Recognition of Mytilus VHL by a Helical Minibinder

The starting design was a 93-residue minibinder that laid two helices against VHL from the mussel Mytilus. All structures and binding effects here were computed, and none was tested experimentally.

Target sequence, possibly a single domain: MTEEETEADHQPKRLKSKSSMVCSFLRFVNKTSYNVDIVWINYEGHRARYRTLRPNEFVDVNTYVGHPWIFIDSDTGNRMVVQMKEVFEPTEGWKPEDNVQPQRKVYNITIPLYPLKERCLQYLSQIVKQENIEELDLPRNILTDLEDKFETFSRRNRIS

Starting binder: QLKEQKKKFKKKKREYKKDVKEFFELFKEMFEEGGSSGSSGSSSKKPKTARLLLKIFFVVNPLIKKDLKGYAEYFKEYLKEEKEEEKKKKRKK

Predicted structure:
């Protein structure tokens, strides 16, 4: 029994693609200064990385209404946003009727407005090596949070 | 939609102002307190810690202000449209 059941009761964490016949043609543009993974949430709710975009790169995506996408900093795991939401779902479809070519809607990926503490941790993680964290003259709770930031990313990458 | 995004932006901006206030309260405590929100022993890492925190803030605060400015420009056209609609409603009354 965990927080996951609590989320299921209020805002279901049943993030997954729905069966849909309504196509949606998108362009995601990385307006951040970071490398960003474009991630599709599949029909089982699992993450499938579609592409990694460098700053100012874009990718054209053919998807469906009701298919969720998320955006993640490739190096840190920090979430990015489209339209200030961490989860993007196409709600406007395109119908293949009348000789009309689909026009791609452009969606900009941007950095969220992080809390001050989080932004400071992001900065520190860019300039401090993990082995040097304990040498910083910072409060212990901040050092612990910085360690957790590195450990979470290392575990994801299977560092052996 | 833009209206909901504008609401989220204002909330985040307010939270950021609160965060800055709390940062300076922590900074003040580290310079003035003889005891102990801190850890530490007698002589002090507190001035070194306070200087480091201020250096970090000095770097990070401009980055956050840049992010806020970017969002403010994005919503600039929406705010103009809202003002024009309010102006029309006042004239109809």
């Amino acid at each position: 029994m965990t927080e996951e059941e609590t989320e299921a009761d209020h805002q279901p964490k049943r993030l997954k693609s729905k069966s849909s016949m309504v196509c949606s043609f998108l362009r995601f543009v990385n307006k951040t200064s970071y490398n960003v993974d474009i991630v599709w949430i599949n029909y089982e709710g699992h993450r499938a990385r579609y592409r990694t975009l460098r700053p100012n790169e874009f990718v054209d995506v053919n998807t469906y209404v009701g298919h969720p996408w998320i955006f993640i900093d490739s190096d840190t795991g920090n979430r990015m946003v489209v339209q200030m939401k961490e989860v993007f779902e196409p709600t406007e479809g395109w119908k293949p009727e009348d000789n009309v070519q689909p026009q791609r809607k452009v969606y900009n990926i941007t950095i969220p407005l992080y809390p001050l503490k989080e932004r400071c941790l992001q900065y520190l993680s860019q300039i401090v090596k993990q082995e040097n964290i304990e040498e910083l003259d910072l409060p212990r709770n901040i050092l612990t949070d910085l360690e957790d930031k590195f450990e979470t990313f290392s575990r994801r990458n299977r560092i052996s | 939609q833009l209206k909901e995004q504008k609401k989220k932006f204002k909330k985040k901006k307010r939270e950021y102002k609160k965060d800055v206030k709390e940062f300076f309260e922590l900074f003040k405590e580290m310079f003035e307190e003889g005891g102990s929100s801190g850890s530490s022993g007698s002589s002090s890492k507190k001035p070194k810690t306070a200087r480091l925190l201020l250096k970090i803030f000095f770097v990070v605060n401009p980055l956050i202000k840049k992010d806020l400015k970017g969002y403010a420009e994005y919503f600039k056209e929406y705010l103009k449209e809202e003002k024009e609609e309010e102006k029309k409603k006042k004239r109809k009354k």

The binder's first helix ran past target Gln83, Met84, Leu113 and Leu116. Its second stretched from target Asp137 and Leu138, along the helical surface bearing Arg119, Cys120 and Tyr123, to the loop around Leu113. Each design below was made from, and compared with, the baseline, meaning the best design up to that point.

1. L68F altered a second-helix leucine that packed on target Leu113. The mutation rendered the binder stickier toward the target in the prediction, and it entered the baseline. Phe68 kept the same partner, and its broader ring probably covered that nonpolar side chain more fully.

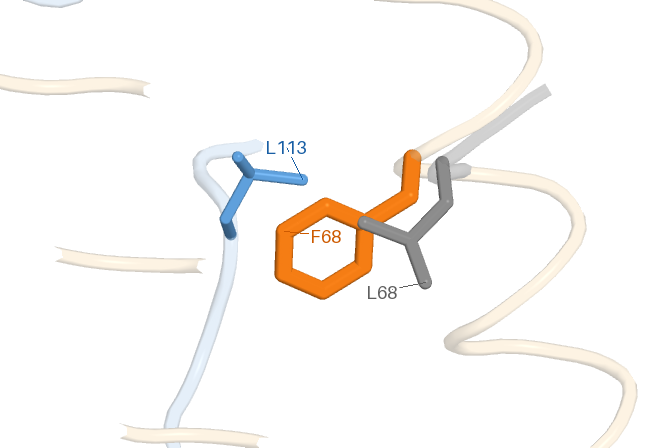
L68F beside target Leu113, with the old side chain gray, the new one orange and target residues blue, as in every close-up. In every panel, a dashed line is a polar contact in that particular model; the text counts only contacts that most of the models share.

2. L52G removed a second-helix side chain that lay against target Asp137 and Leu138. The predicted binding verdict was strongly unfavorable. The binder could not be placed reliably. Glycine offers little packing surface and loosens helices, either of which may have mattered in this particular sequence.

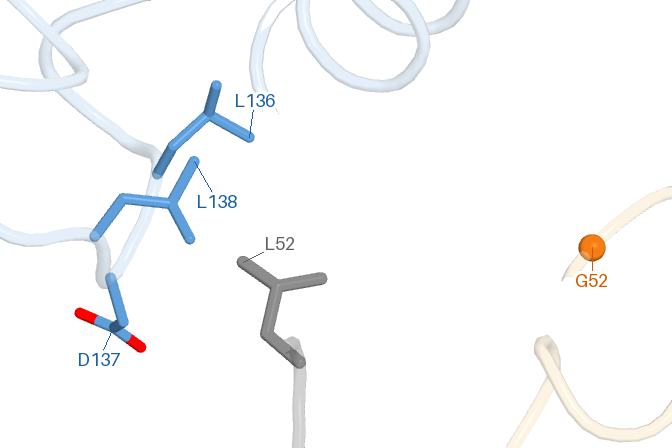
L52G overlaid on the baseline pose, near target Leu136, Asp137 and Leu138.

3. V60E+I64M changed neighbors on the second helix: Val60 touched target Arg119, Cys120 and Tyr123, and Ile64 touched Leu116 and Arg119. Computed affinity decreased sharply relative to the baseline. No dependable binding mode emerged. Both compact, branched side chains had become longer, and one charged, which may have spoiled a close fit.

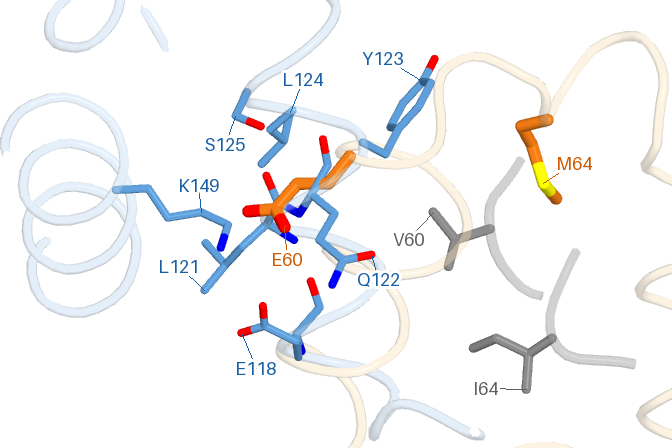
V60E+I64M overlaid on the baseline pose, with target residues including Glu118, Gln122 and Tyr123.

4. F9Y+D19I+V60W involved both helices. Phe9 packed on target Met84 and Leu113, Asp19 hydrogen-bonded to the backbone of target Leu116, and Val60 met Arg119, Cys120 and Tyr123. Predicted binding strength seemed far lower than the baseline's. The pose was uncertain. Tryptophan may have been too bulky for the valine's place, though its effect was not isolated.

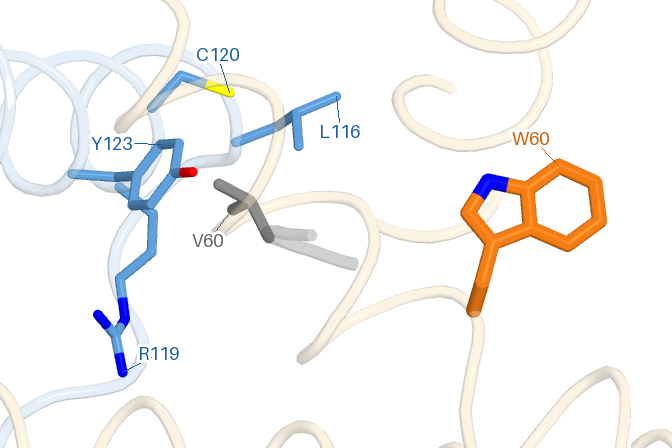
V60W overlaid on the baseline pose, among target Leu116, Arg119, Cys120 and Tyr123.

5. K48R+I64A replaced second-helix residues resting on target Asp137 (Lys48) and on Leu116 and Arg119 (Ile64). The predicted outcome was a large loss of affinity. No convincing complex formed. Since arginine preserves lysine's charge, the nonpolar surface lost at position 64 was the likelier cause.

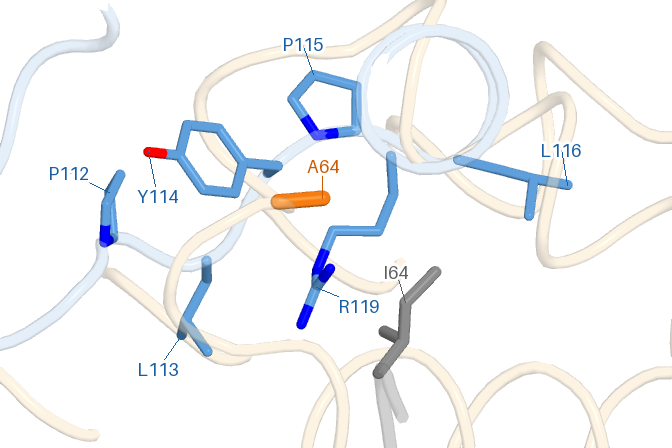
I64A overlaid on the baseline pose, with target residues including Leu113, Leu116 and Arg119.

6. Q5N+K8L lay early in the first helix, where Gln5 touched target Gln83 and Lys8 grazed Met84 and Lys85. With both in place, modeled binding was about the same, and the baseline stayed. Leu8 packed on Met84, while Asn5 only brushed Gln83 and Met84, and binder Tyr71 lost its hydrogen bond to target Thr110. Small gains and losses may have canceled.

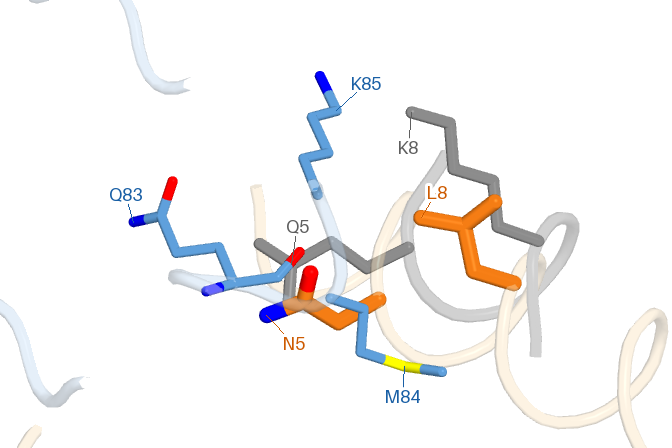
Q5N+K8L beside target Gln83, Met84 and Lys85.

7. V59L+Y71A affected the second helix. Val59 lay on target Tyr123, while Tyr71 packed on Met84 and Leu113 and hydrogen-bonded to Thr110. The pair made the binder much less sticky in the prediction. Its placement became unreliable. Alanine probably could not span Met84 and Leu113, although Leu59 may have contributed.

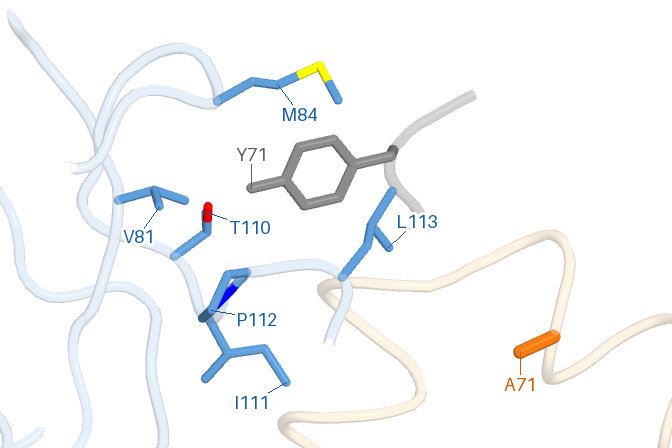
Y71A overlaid on the baseline pose, with target residues including Met84, Thr110 and Leu113.

8. K8E+F75L reversed the charge of a residue skimming target Met84 and Lys85 and shrank a second-helix residue with no consistent target contact. The computed verdict was favorable, and both mutations joined the baseline. Glu8 packed on Met84, and Leu75 still lacked a steady partner. Binder Tyr74 gained contact with target Thr110, while the Asp19 and Tyr71 hydrogen bonds disappeared. A negative charge may suit the neighborhood of target Lys85, but no salt bridge appeared, and neither mutation was tested alone.

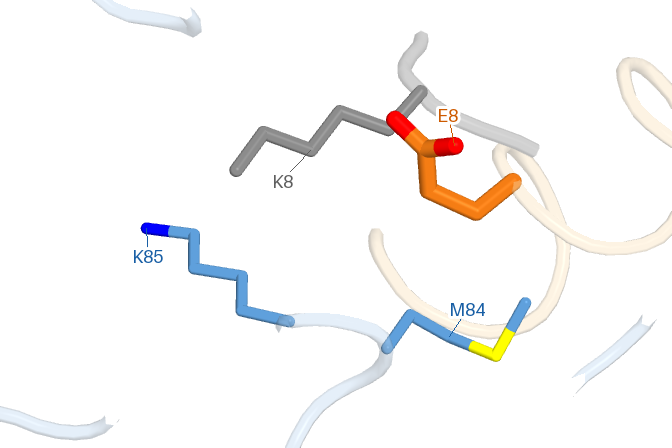
K8E beside target Met84 and Lys85.

9. I56F+Y74F changed two second-helix residues: Ile56 packed on target Cys120, Leu124 and Leu138, and Tyr74 on Asn108 and Thr110. Predicted affinity fell far below the baseline's. The model gave no trustworthy arrangement. A rigid ring may have crowded position 56, though the missing tyrosine hydroxyl could also have mattered.

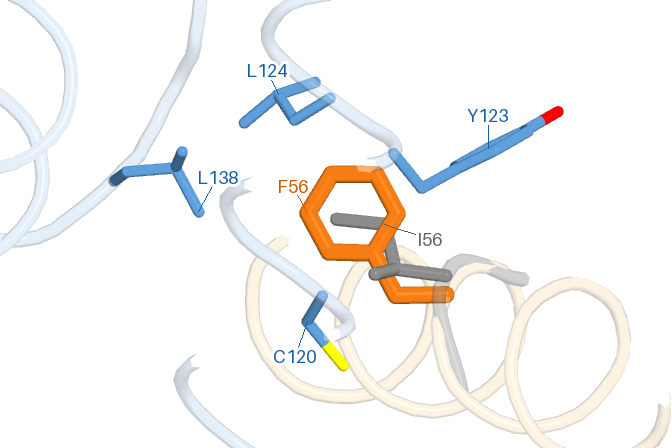
I56F among target Cys120, Tyr123, Leu124 and Leu138.

10. I56L+Y71M+Y78Q spanned the second helix. Ile56 met target Cys120, Leu124 and Leu138; Tyr71 met Met84, Thr110 and Leu113; and Tyr78 grazed Asn108. Modeled binding strength seemed higher than the baseline's, and all three were carried forward. Leu56 traded Leu138 for Tyr123, Met71 retained Met84 and Leu113, and Gln78 remained marginal. Binder Phe9 regained target Met84, while Leu63 and Asp67 lost packing on Arg119 and Ile111, respectively. Leucine and flexible methionine may have fitted these nonpolar patches better, but the credit could not be divided.

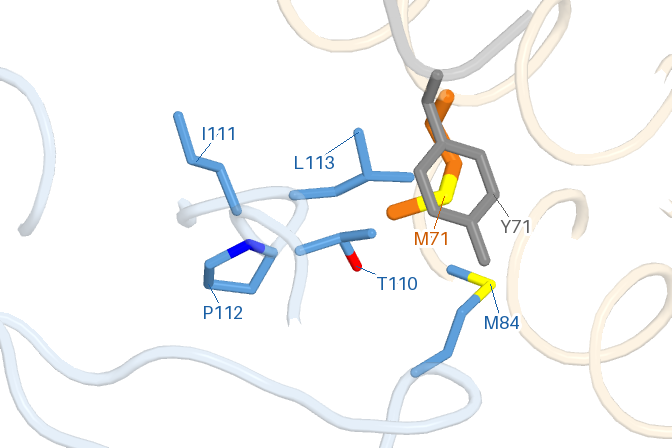
Y71M with target residues including Met84, Thr110 and Leu113.

11. Q1R+V60Y altered the binder's first residue, which scarcely reached target Gln83, and the valine set against Arg119, Cys120 and Tyr123. A large loss of affinity was predicted. No pose could be assigned with confidence. Given how little Gln1 touched, crowding by Tyr60 was the more plausible explanation.

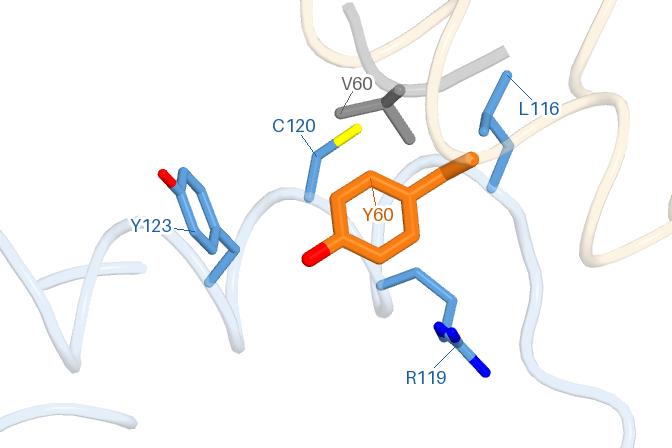
V60Y overlaid amid target Leu116, Arg119, Cys120 and Tyr123.

12. F9Y+L52G+L63I combined changes at Phe9, on target Met84 and Leu113; Leu52, on Asp137 and Leu138; and Leu63, just reaching Arg119. With these in place, predicted binding roughly matched the baseline, which was retained. Tyr9 kept both partners, while Gly52 and Ile63 made only glancing contacts. Binder Met30 reached target Pro139, Thr49 exchanged its Asp137 hydrogen bond for packing on Leu138, and Asp19 recovered its bond to Leu116. These adjustments may explain why glycine was tolerated here, unlike in design 2.

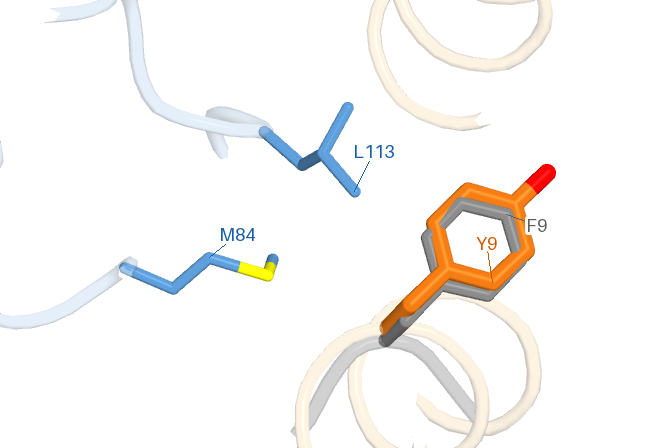
F9Y beside target Met84 and Leu113.

13. L56W enlarged the leucine that packed on target Cys120, Tyr123 and Leu124. In the model, it rendered the binder far less sticky. Trp56 touched Tyr123, Leu124 and Leu138 but not Cys120, and binder Leu52 lost both Asp137 and Leu138. The indole apparently could not settle into the leucine's space and disturbed the adjacent helical turn.

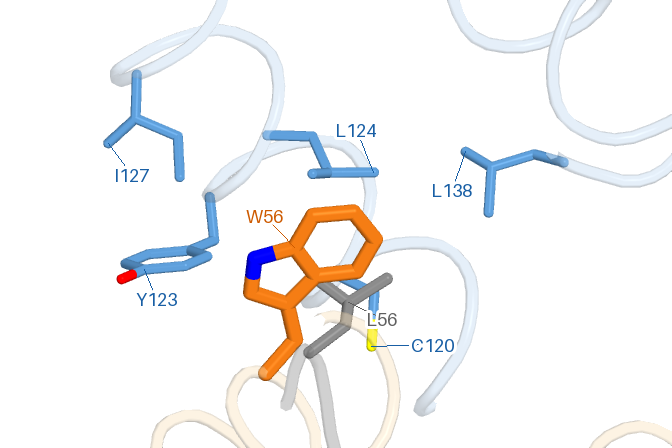
L56W among target Cys120, Tyr123, Leu124, Ile127 and Leu138.

14. Y74H replaced a tyrosine that packed on target Asn108 and Thr110 and hydrogen-bonded to Asn108. The predicted verdict was neutral, leaving the baseline unchanged. His74 kept both packing contacts without the hydrogen bond, suggesting that this bond contributed little.

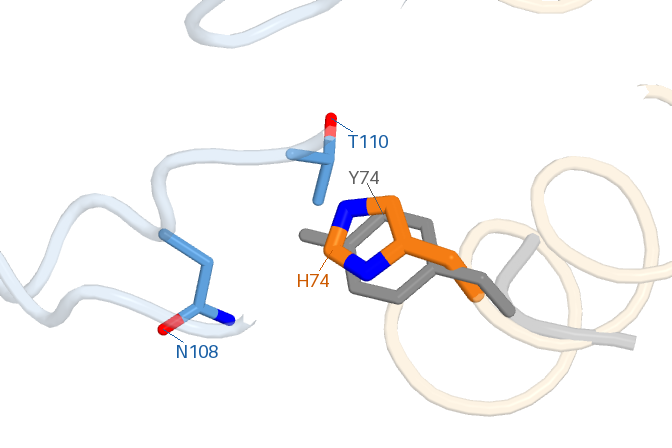
Y74H beside target Asn108 and Thr110.

15. F57L+Y74H paired that mutation with one at second-helix Phe57, which rested on target Leu116. Computed affinity about matched the baseline's, and neither was adopted. Leu57 still touched Leu116, and His74 behaved as before. Position 57 apparently needed no aromatic ring for this contact.

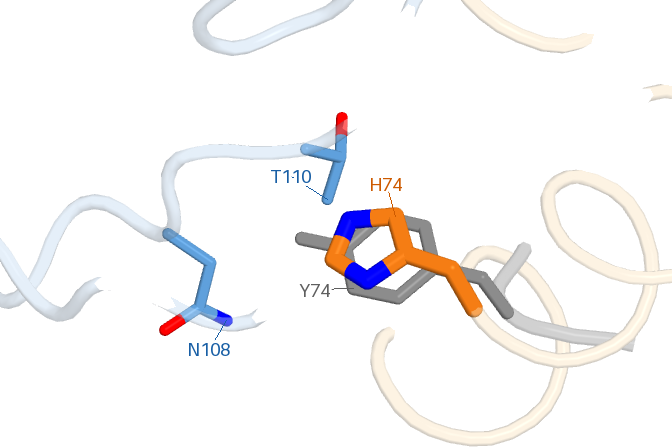
Y74H from the double mutant, beside target Asn108 and Thr110.

16. L63E+I64W changed Leu63, which brushed target Arg119, and Ile64, which packed on Leu116 and Arg119. Predicted binding strength seemed much lower than the baseline's. The binder found no well-defined position. Glutamate could in principle pair with arginine, but tryptophan may have overfilled the isoleucine's site; the two effects were not separated.

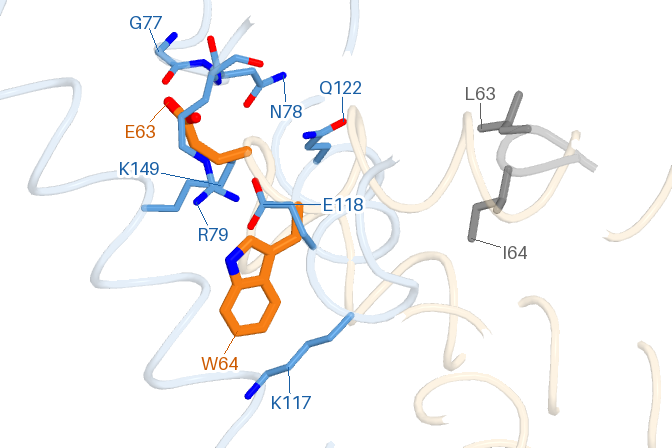
L63E+I64W overlaid on the baseline pose, with target residues including Arg79, Lys117 and Glu118.

17. T49I+R51K+L52G reworked one stretch of the second helix. Thr49 hydrogen-bonded to the backbone of target Asp137, Arg51 had no regular partner, and Leu52 lay on Asp137 and Leu138. The prediction was essentially no change in affinity, so the baseline stood. Ile49 packed on target Leu138 and Pro139, Lys51 stayed unengaged, and Gly52 made faint contact. Binder Leu56 replaced Leu53 on Leu138, Met30 reached Pro139, and Asp19 regained its hydrogen bond. As in design 12, redistributed packing may have offset the missing leucine.

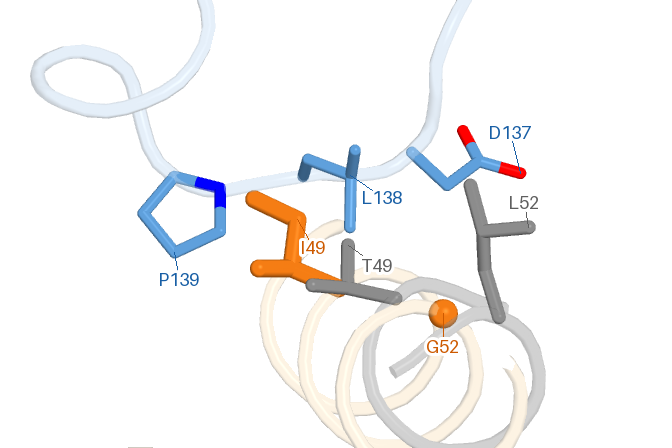
T49I+L52G beside target Asp137, Leu138 and Pro139.

18. D19L+L63P+L75D replaced Asp19, which packed on target Leu116, and two leucines that lightly touched Arg119 and Met84, respectively. With these in place, binding was predicted to be far weaker than the baseline's. No credible pose remained. Proline probably disrupted the second helix, though the other mutations could share responsibility.

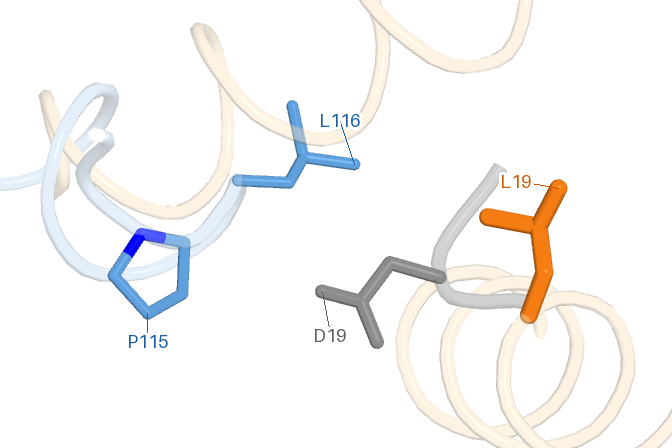
D19L overlaid on the baseline pose, beside target Pro115 and Leu116.

The best overall was design 10, carrying K8E+I56L+L68F+Y71M+F75L+Y78Q. It was predicted to bind far better than the starting design, with a confidently modeled interface.

Final binder: QLKEQKKEFKKKKREYKKDVKEFFELFKEMFEEGGSSGSSGSSSKKPKTARLLLKLFFVVNPLIKKDFKGMAEYLKEQLKEEKEEEKKKKRKK

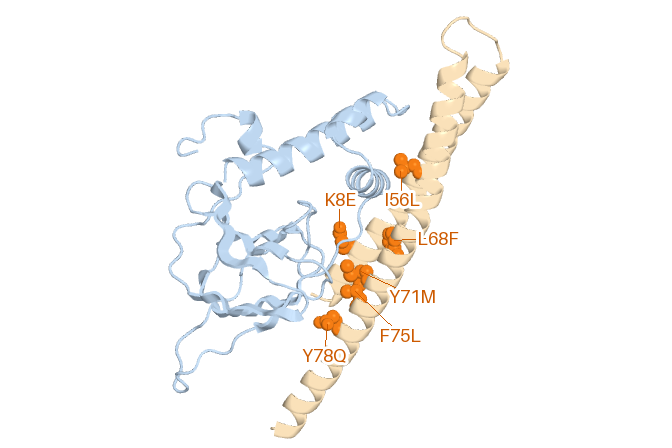
The final complex, with the target pale blue, the binder pale orange and side chains that differ from the start as orange spheres.

The predictions favored a binder that covered two largely nonpolar regions. Against the target helix bearing Leu116, Cys120 and Tyr123, they favored moderately sized aliphatic side chains: Leu56, Val60 and Ile64, flanked by Phe57 and Val59, with Asp67 forming a salt bridge to target Arg119. Against target Met84 and Leu113, they favored substantial nonpolar groups, namely Phe9 and Met71, with Phe68 on Leu113. The edges were more permissive: histidine served at position 74, and glycine at 52 was tolerated in a later baseline with accompanying mutations.

The predictions argued against aromatic rings at 56, 60 and 64, any departure tried from Val60 or Ile64, alanine at 71, and proline within the second helix. Of these warnings, only tryptophan at 56 was tested alone. Overall, closely fitting side chains appeared to matter more than individual hydrogen bonds.